The target was ribonuclease P protein component 4 from Candidatus Woesearchaeota.

Target sequence: MQIKGKRRHKRKPSKAVGNAKTLVSRLFSMADEANDRSLADRYVQIARKTAMKVKLKLDSCFKRRYCHNCHTYLRPSVNCRVRLRKNMVVYYCLDCKHFNRIGYKKKIQP

Starting nanobody, numbered sequentially along its chain: QVQLVESGGGLVQPGRSLRLSCAASGYDLNYHYMAWYRQAPGKQRELVASIYNKGNTNYADSVKGRFTISRDNGKNTVYLQMNSLKPEDTAVYYCNVGYGYYWGQGTQVTVSS

A model of the two together, with the target as the first chain:
Amino acid sequence: MQIKGKRRHKRKPSKAVGNAKTLVSRLFSMADEANDRSLADRYVQIARKTAMKVKLKLDSCFKRRYCHNCHTYLRPSVNCRVRLRKNMVVYYCLDCKHFNRIGYKKKIQP
Amino acid sequence: QVQLVESGGGLVQPGRSLRLSCAASGYDLNYHYMAWYRQAPGKQRELVASIYNKGNTNYADSVKGRFTISRDNGKNTVYLQMNSLKPEDTAVYYCNVGYGYYWGQGTQVTVSS
């Protein structure tokens, strides 16, 4: 019955997962650098698909860069506004009027 | 462990200059968006200046031509050069990285005779 218990934990970081992490990071950098808005959105789309293919959970540093409703790349003061609410950062997408909420750290140093 | 260390605030006379620094540790500046905000007494926190990966910058209208945001990725530091300071610039200035996720403790700038 218990043959599959050999590898219960996901400690095998396959080359595919490592390659996906590198590509995702590069795609978000390319999205930030893109002058064309639809190109930036395309890079986000590719990054999300790359991560889903290998079941890679995107780091929060990437997840807060795009709208989670319409998936456009967010640029504060251009197509979104950033507001603080208690212990939360709210990215209001001006395109689809979605509130993207992430907890934040108020202070980390003395 | 992300730490932001702000410095350079103080009391100055109108027309003088200050340079604010925000040194980040535990945070990779490949994270492109970096910004300075300020909050004057009784007012809401407002964006002062921001800088993106390619060096594109954005400034509040009230500081254009007087303030310059820059960064040194080698030192993991963002700067705000504030020239021709006015009493209206009096505020607590906050460093922001990570699309609003990480904030410094703030540094007081007071412009008064």

All structures and binding effects described here were computed, not measured.

## Mutant 1: position 33

The starting nanobody, which served as the first baseline, had no reliably predicted position on the target. This mutant put arginine in place of its CDR1 residue Tyr33, which had no assignable contacts. Computed binding went down. The model could not place the mutant either, so no contact explained the result.

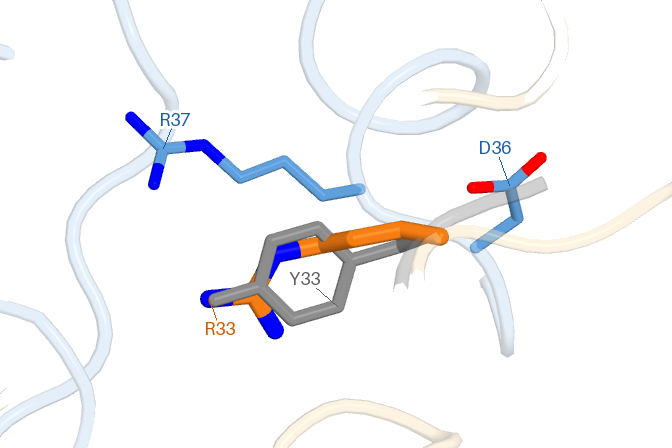
Arginine (orange) in place of Tyr33 (gray), with the old binder overlaid on the new pose and the target's Asp36 and Arg37 in blue. In every panel, a dashed line is a polar contact in that particular model; the text counts only contacts that most of the models share.

## Mutant 2: position 99

In CDR3, glutamate went in place of Tyr99, whose partners were likewise unknown. The calculation disfavored this exchange of an aromatic ring for a negative charge, and the complex remained uncertain.

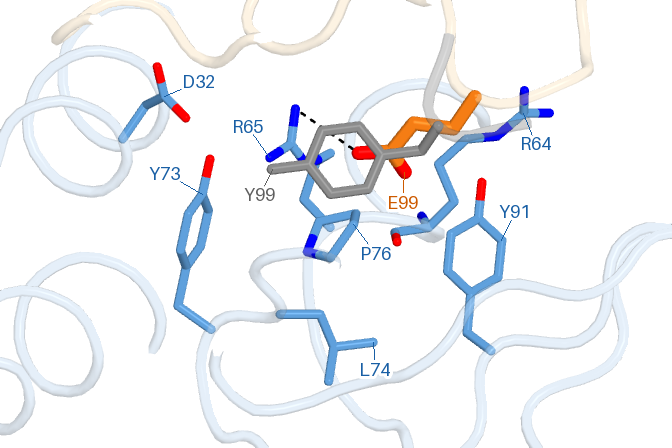
Glutamate in place of Tyr99, with the target's Arg64, Arg65, Leu74, Pro76 and Tyr91.

## Mutant 3: positions 98 and 101

Two CDR3 replacements came together, isoleucine in place of Gly98 and serine in place of Tyr101, neither at a site with established contacts. The pair came out behind in the prediction. No dependable arrangement emerged to suggest why.

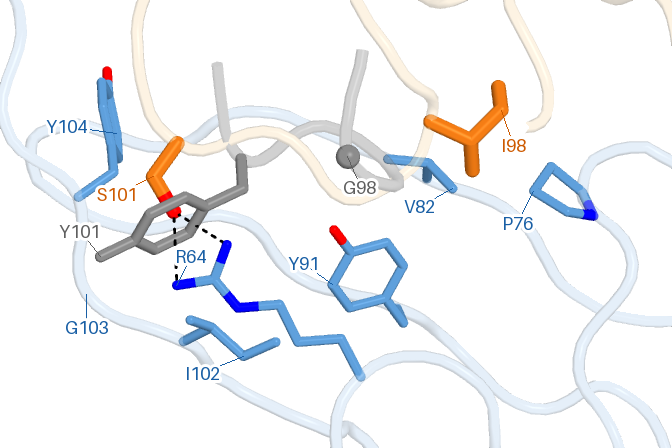
Isoleucine at 98 and serine at 101, with the target's Arg64, Tyr91, Ile102 and Tyr104.

## Mutant 4: positions 31 and 102

Glycine went in place of Tyr31 in CDR1, and phenylalanine in place of Tyr102 in CDR3. Neither tyrosine had known partners. The modelled interaction got weaker, again without a structure firm enough to interpret.

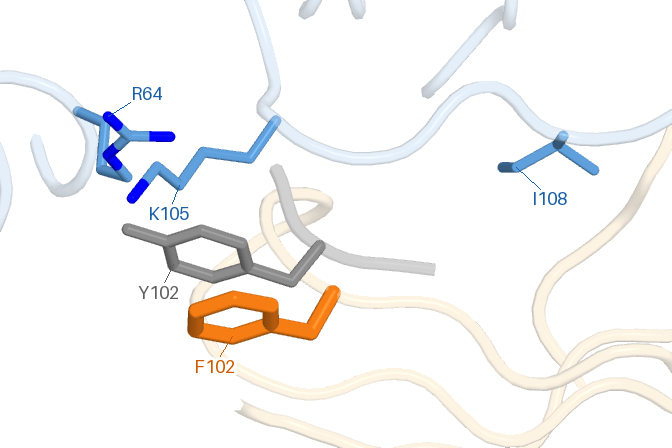
Phenylalanine in place of Tyr102, with the target's Arg64, Lys105 and Ile108.

## Mutant 5: positions 53 and 98

This mutant had glycine in place of Asn53 in CDR2 and aspartate in place of Gly98 in CDR3, both without defined contacts. Computed binding went up sharply, and the mutant became the baseline.

The nanobody now took a well-defined position. The backbone of Gly53 hydrogen-bonded to the target's Asp32, while Asp98 lay against the target's Arg64 and formed a salt bridge with it. Glycine may have let CDR2 approach closely as aspartate supplied a complementary charge, but neither replacement was tested alone.

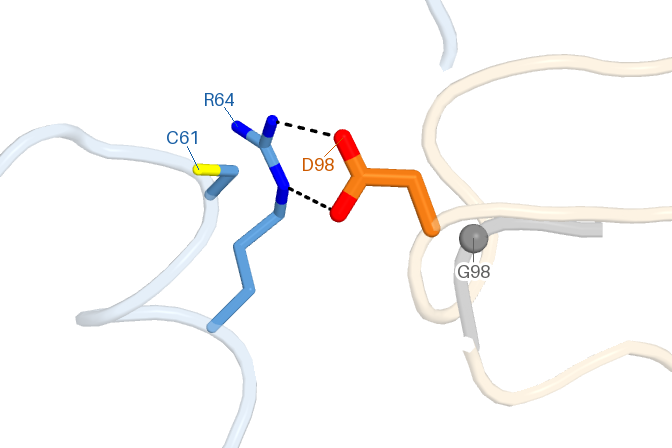
Aspartate in place of Gly98, with the target's Cys61 and Arg64.

## Mutant 6: positions 53 and 101

Serine went in place of Gly53, the partner of the target's Asp32, and glutamine in place of Tyr101. That tyrosine had rested against the target's Arg64 and Lys105, with a backbone-to-backbone hydrogen bond to the lysine. The combination was expected to hurt.

Ser53 added a side-chain hydrogen bond to Asp32, but Gln101 kept only the Arg64 contact. The binder also lost the Asp98 salt bridge and the contact of Tyr102 with Lys105. A loosened CDR3 probably outweighed the new bond.

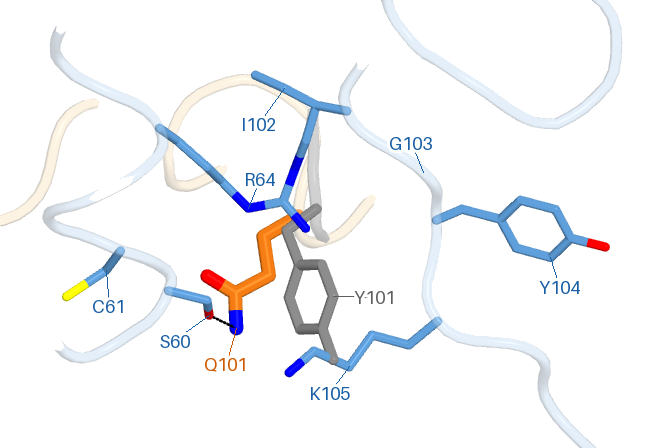
Glutamine in place of Tyr101, with the target's Arg64, Tyr104 and Lys105.

## Mutant 7: position 99

Next came phenylalanine in place of Tyr99. In the baseline, this tyrosine sat among the target's Arg64, Arg65, Leu74, Pro76, Tyr91 and Ile102. Its hydroxyl hydrogen-bonded to the backbone of Leu74, and its own backbone to Tyr91. The calculation strongly disfavored the mutant.

The model could no longer place the nanobody reliably. Since only the hydroxyl had been removed, its bond to Leu74 was probably a key anchor.

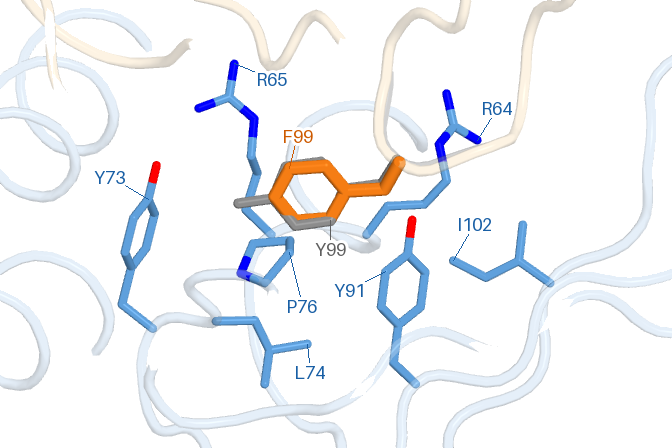
Phenylalanine in place of Tyr99, with the target's Arg64, Arg65, Leu74, Pro76 and Tyr91.

## Mutant 8: position 101

Isoleucine was tried in place of Tyr101, which lay against the target's Arg64 and Lys105. Computed binding went down. Ile101 touched the target's Arg64 and Ile102 but lost Lys105, backbone bond included. A short, branched side chain seemed a poor substitute for a flat ring against these long, basic residues.

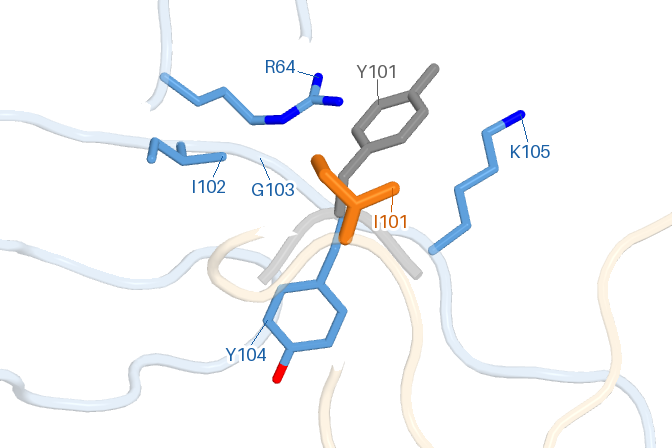
Isoleucine in place of Tyr101, with the target's Arg64, Ile102 and Lys105.

## Mutant 9: positions 53 and 100

Tyrosine went in place of Gly53, and aspartate in place of Gly100. The first glycine had bonded to the target's Asp32, while the second only grazed its Val89, Tyr91 and residues 102 to 104. The modelled interaction got much weaker.

No trustworthy complex remained. Either new side chain could have crowded the interface, and aspartate may also have brought a charge into largely nonpolar surroundings.

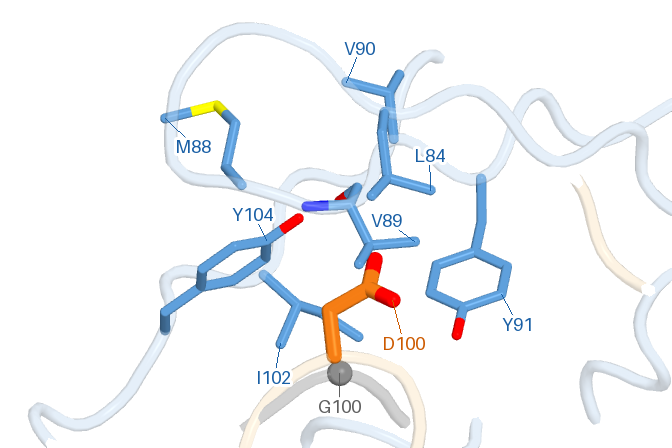
Aspartate in place of Gly100, overlaid on the earlier pose, with the target's Leu84, Val89, Tyr91 and Ile102.

## Mutant 10: positions 32 and 98

This mutant had asparagine in place of His32 in CDR1 and glycine back in place of Asp98. The histidine had hydrogen-bonded to the target's Arg65, and the aspartate had paired with its Arg64. The mutant came out behind in the prediction.

Asn32 merely brushed the target's Asp32, and Gly98 offered Arg64 a backbone hydrogen bond instead of a charge. Either loss could have mattered, although the complex stayed well defined without the salt bridge.

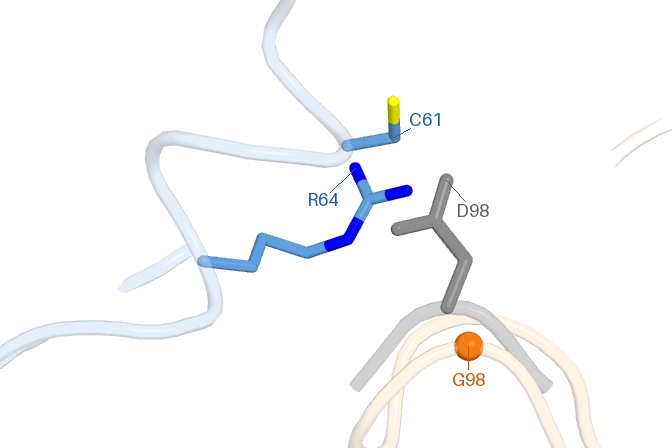
Glycine in place of Asp98, with the target's Cys61 and Arg64.

## Mutant 11: position 101

Leucine went in place of Tyr101, the neighbor of the target's Arg64 and Lys105. The replacement was expected to hurt. Leu101 still touched both residues, but the backbone bond to Lys105 disappeared, as did the binder's Asp98 salt bridge. Hydrophobic bulk alone apparently did not hold the loop as the ring had.

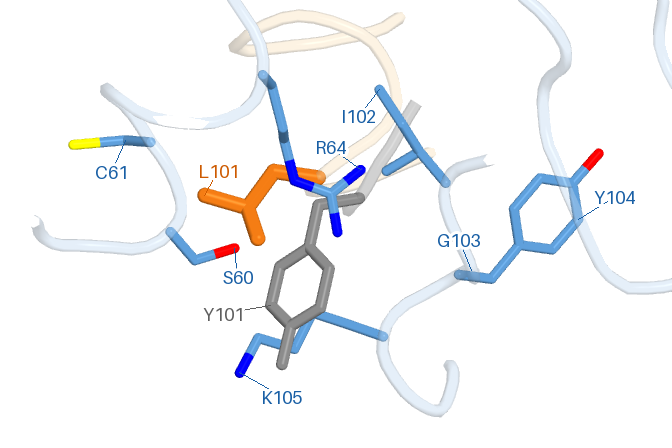
Leucine in place of Tyr101, with the target's Arg64, Tyr104 and Lys105.

## Mutant 12: position 99

Leucine was also tried in place of Tyr99, which bonded to the target's Leu74 and Tyr91. Computed binding went down steeply, and the nanobody's placement became uncertain. Like phenylalanine, leucine had no hydroxyl to offer the Leu74 backbone, which may explain their shared result.

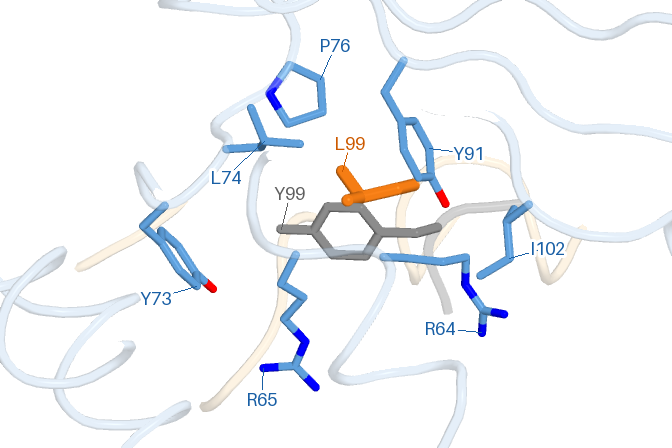
Leucine in place of Tyr99, with the target's Arg64, Leu74, Pro76 and Tyr91.

## Mutant 13: positions 99 and 102

Arginine went in place of both Tyr99, with its many contacts around the target's Leu74, and Tyr102, which leaned on the target's Lys105. The mutant came out far behind in the prediction.

Its interface could not be defined. Added positive charge near the target's Arg64, Arg65 and Lys105 may have been repelled, though losing Tyr99 could have been enough by itself.

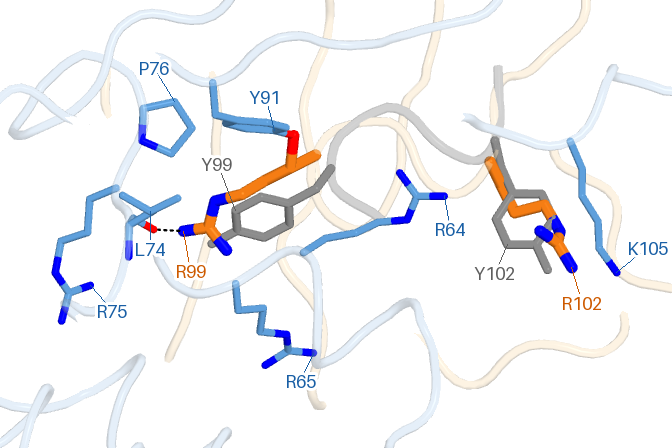
Arginines at 99 and 102, with the target's Arg64, Arg65, Leu74 and Lys105.

## Mutant 14: positions 52 and 102

Lysine went in place of Tyr52 in CDR2, and valine in place of Tyr102. These rings had rested on the target's Arg75 and Lys105, respectively. The pair was strongly disfavored by the calculation.

The model found no dependable arrangement. Two aromatic surfaces were gone, and lysine would have brought a like charge toward Arg75, but these effects could not be separated.

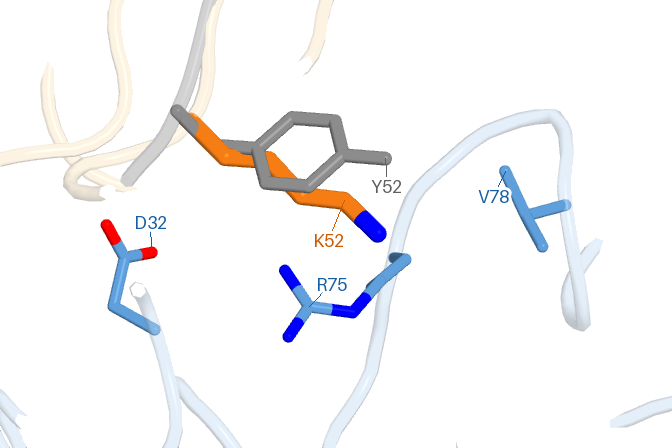
Lysine in place of Tyr52, overlaid on the earlier pose, with the target's Asp32, Arg75 and Val78.

## Mutant 15: position 56

In CDR2, arginine went in place of Asn56, which made only glancing contact with the target's Asn35. The modelled interaction got stronger, and this mutant became the baseline.

Arg56 hydrogen-bonded to Asn35 and to the backbones of the target's Asp32 and Ala34. Its greater reach and multiple hydrogen-bond donors probably outweighed repulsion from the target's nearby Arg75.

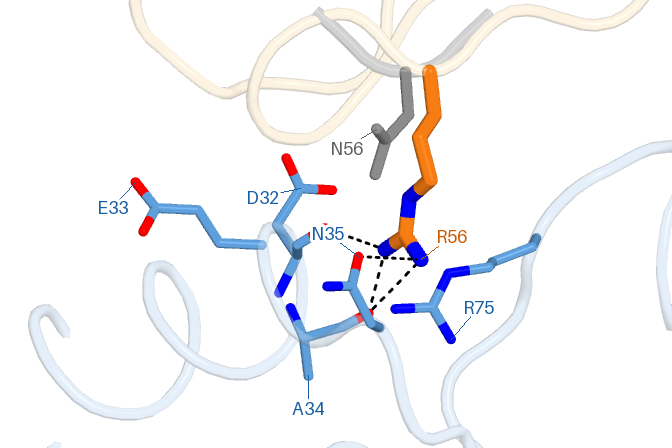
Arginine in place of Asn56, with the target's Asp32, Ala34, Asn35 and Arg75.

## Mutant 16: position 101

Phenylalanine went in place of Tyr101, which now touched the target's Tyr104 as well as Arg64 and Lys105. The calculation favored the replacement, and it was carried forward.

Phe101 kept all these contacts and the backbone bond to Lys105. Given the glutamine, isoleucine and leucine mutants, the ring appeared to be what this site needed. The contacts did not explain why dropping the hydroxyl was an improvement.

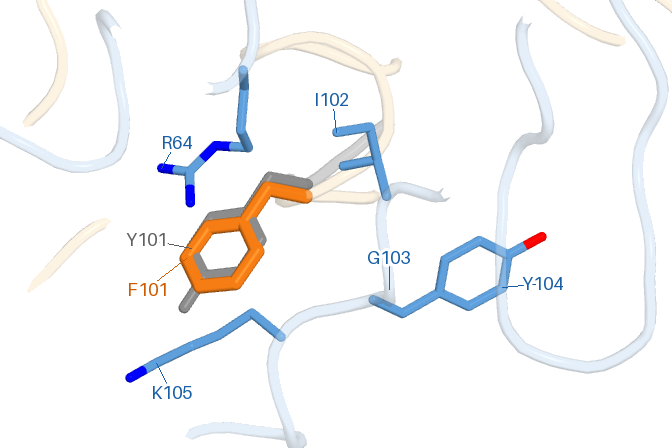
Phenylalanine in place of Tyr101, with the target's Arg64, Tyr104 and Lys105.

## Mutant 17: positions 54 and 99

This mutant had histidine in place of Lys54, a CDR2 residue lying against the target's Glu33, and phenylalanine in place of Tyr99, still bonded to the target's Leu74. Computed binding went down sharply.

The nanobody again lacked a reliable position. Phenylalanine at 99 had done the same alone, so little could be inferred about histidine.

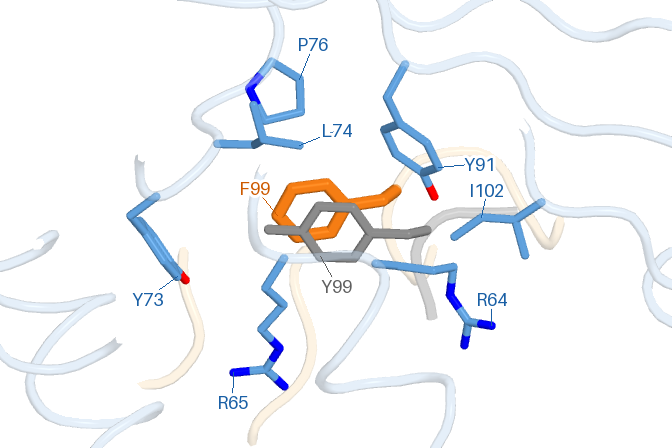
Phenylalanine in place of Tyr99, with the target's Arg65, Leu74, Pro76 and Tyr91.

## Mutant 18: positions 33 and 98

Valine went in place of Tyr33, which rested on the target's Pro76, and serine in place of Asp98, which touched the target's Cys61 and paired with its Arg64. Together they were expected to hurt considerably.

Val33 lost Pro76 and scarcely reached the target's Arg65, while Ser98 made only a hydrogen bond to Arg64. The binder's Gly53 also lost its bond to the target's Asp32. New contacts from the binder's Tyr31, His32 and Tyr37 apparently could not compensate.

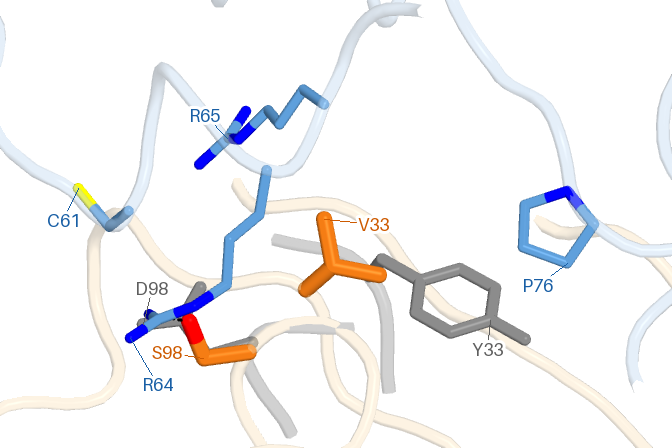
Valine at 33 and serine at 98, with the target's Cys61, Arg64, Arg65 and Pro76.

## Mutant 19: positions 54 and 58

In CDR2, glycine went in place of Lys54, and aspartate in place of Asn58. The lysine had lain against the target's Glu33, while the asparagine only skimmed its Pro76 and Ser77. The mutant came out ahead in the prediction and became the baseline.

Asp58 formed a salt bridge with the target's Arg75 and touched its Val78, whereas Gly54 made little contact. The binder's Leu47 and Tyr52 gained nonpolar contacts, while His32 and Gly53 lost their hydrogen bonds. The new charge pair was a plausible source of the gain, though it was not tested alone.

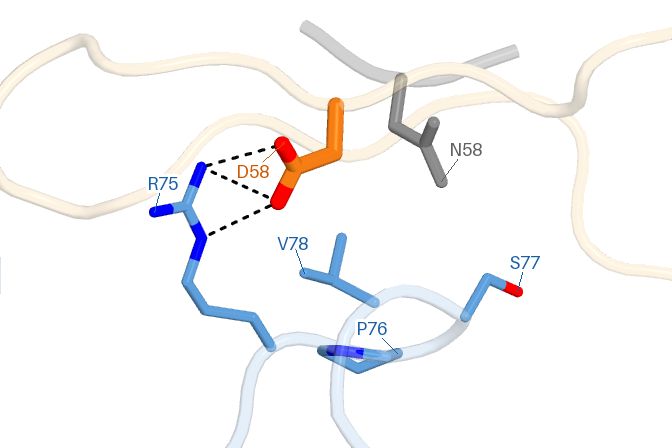
Aspartate in place of Asn58, with the target's Arg75, Pro76, Ser77 and Val78.

## The resulting nanobody

Mutant 19 was the best design overall, with computed binding far above the start and a confidently modelled interface. It carried Gly53, Gly54, Arg56, Asp58, Asp98 and Phe101.

Final sequence: QVQLVESGGGLVQPGRSLRLSCAASGYDLNYHYMAWYRQAPGKQRELVASIYGGGRTDYADSVKGRFTISRDNGKNTVYLQMNSLKPEDTAVYYCNVDYGFYWGQGTQVTVSS

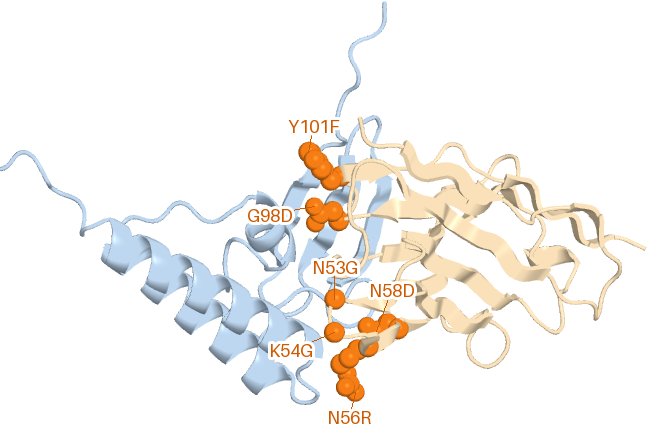
The final complex, with the target pale blue, the binder pale orange and side chains that differ from the start as orange spheres.

## What the predictions favored

In CDR3, the predictions favored tyrosine at 99, with its ring among the target's Arg64, Arg65, Pro76 and Tyr91 and its hydroxyl bonded to the Leu74 backbone. Position 101 also called for a ring, preferably phenylalanine, beside the target's Arg64 and Lys105.

Around this core, the favored designs set aspartates at 98 and 58 against the target's Arg64 and Arg75, and a long hydrogen-bond donor, arginine, at 56 toward its Asn35. The binder's Tyr33, Tyr52 and Tyr102 covered the target's Pro76, Arg75 and Lys105, while framework residues Tyr37, Arg45 and Trp103 met the target's Leu84.

The calculations argued most clearly against replacing the binder's Tyr99, even with phenylalanine, and against aliphatic side chains at 101. Evidence from paired replacements alone also advised against enlarging its Gly53 or Gly100, giving up the charge at 98, or removing the rings at 33, 52 and 102.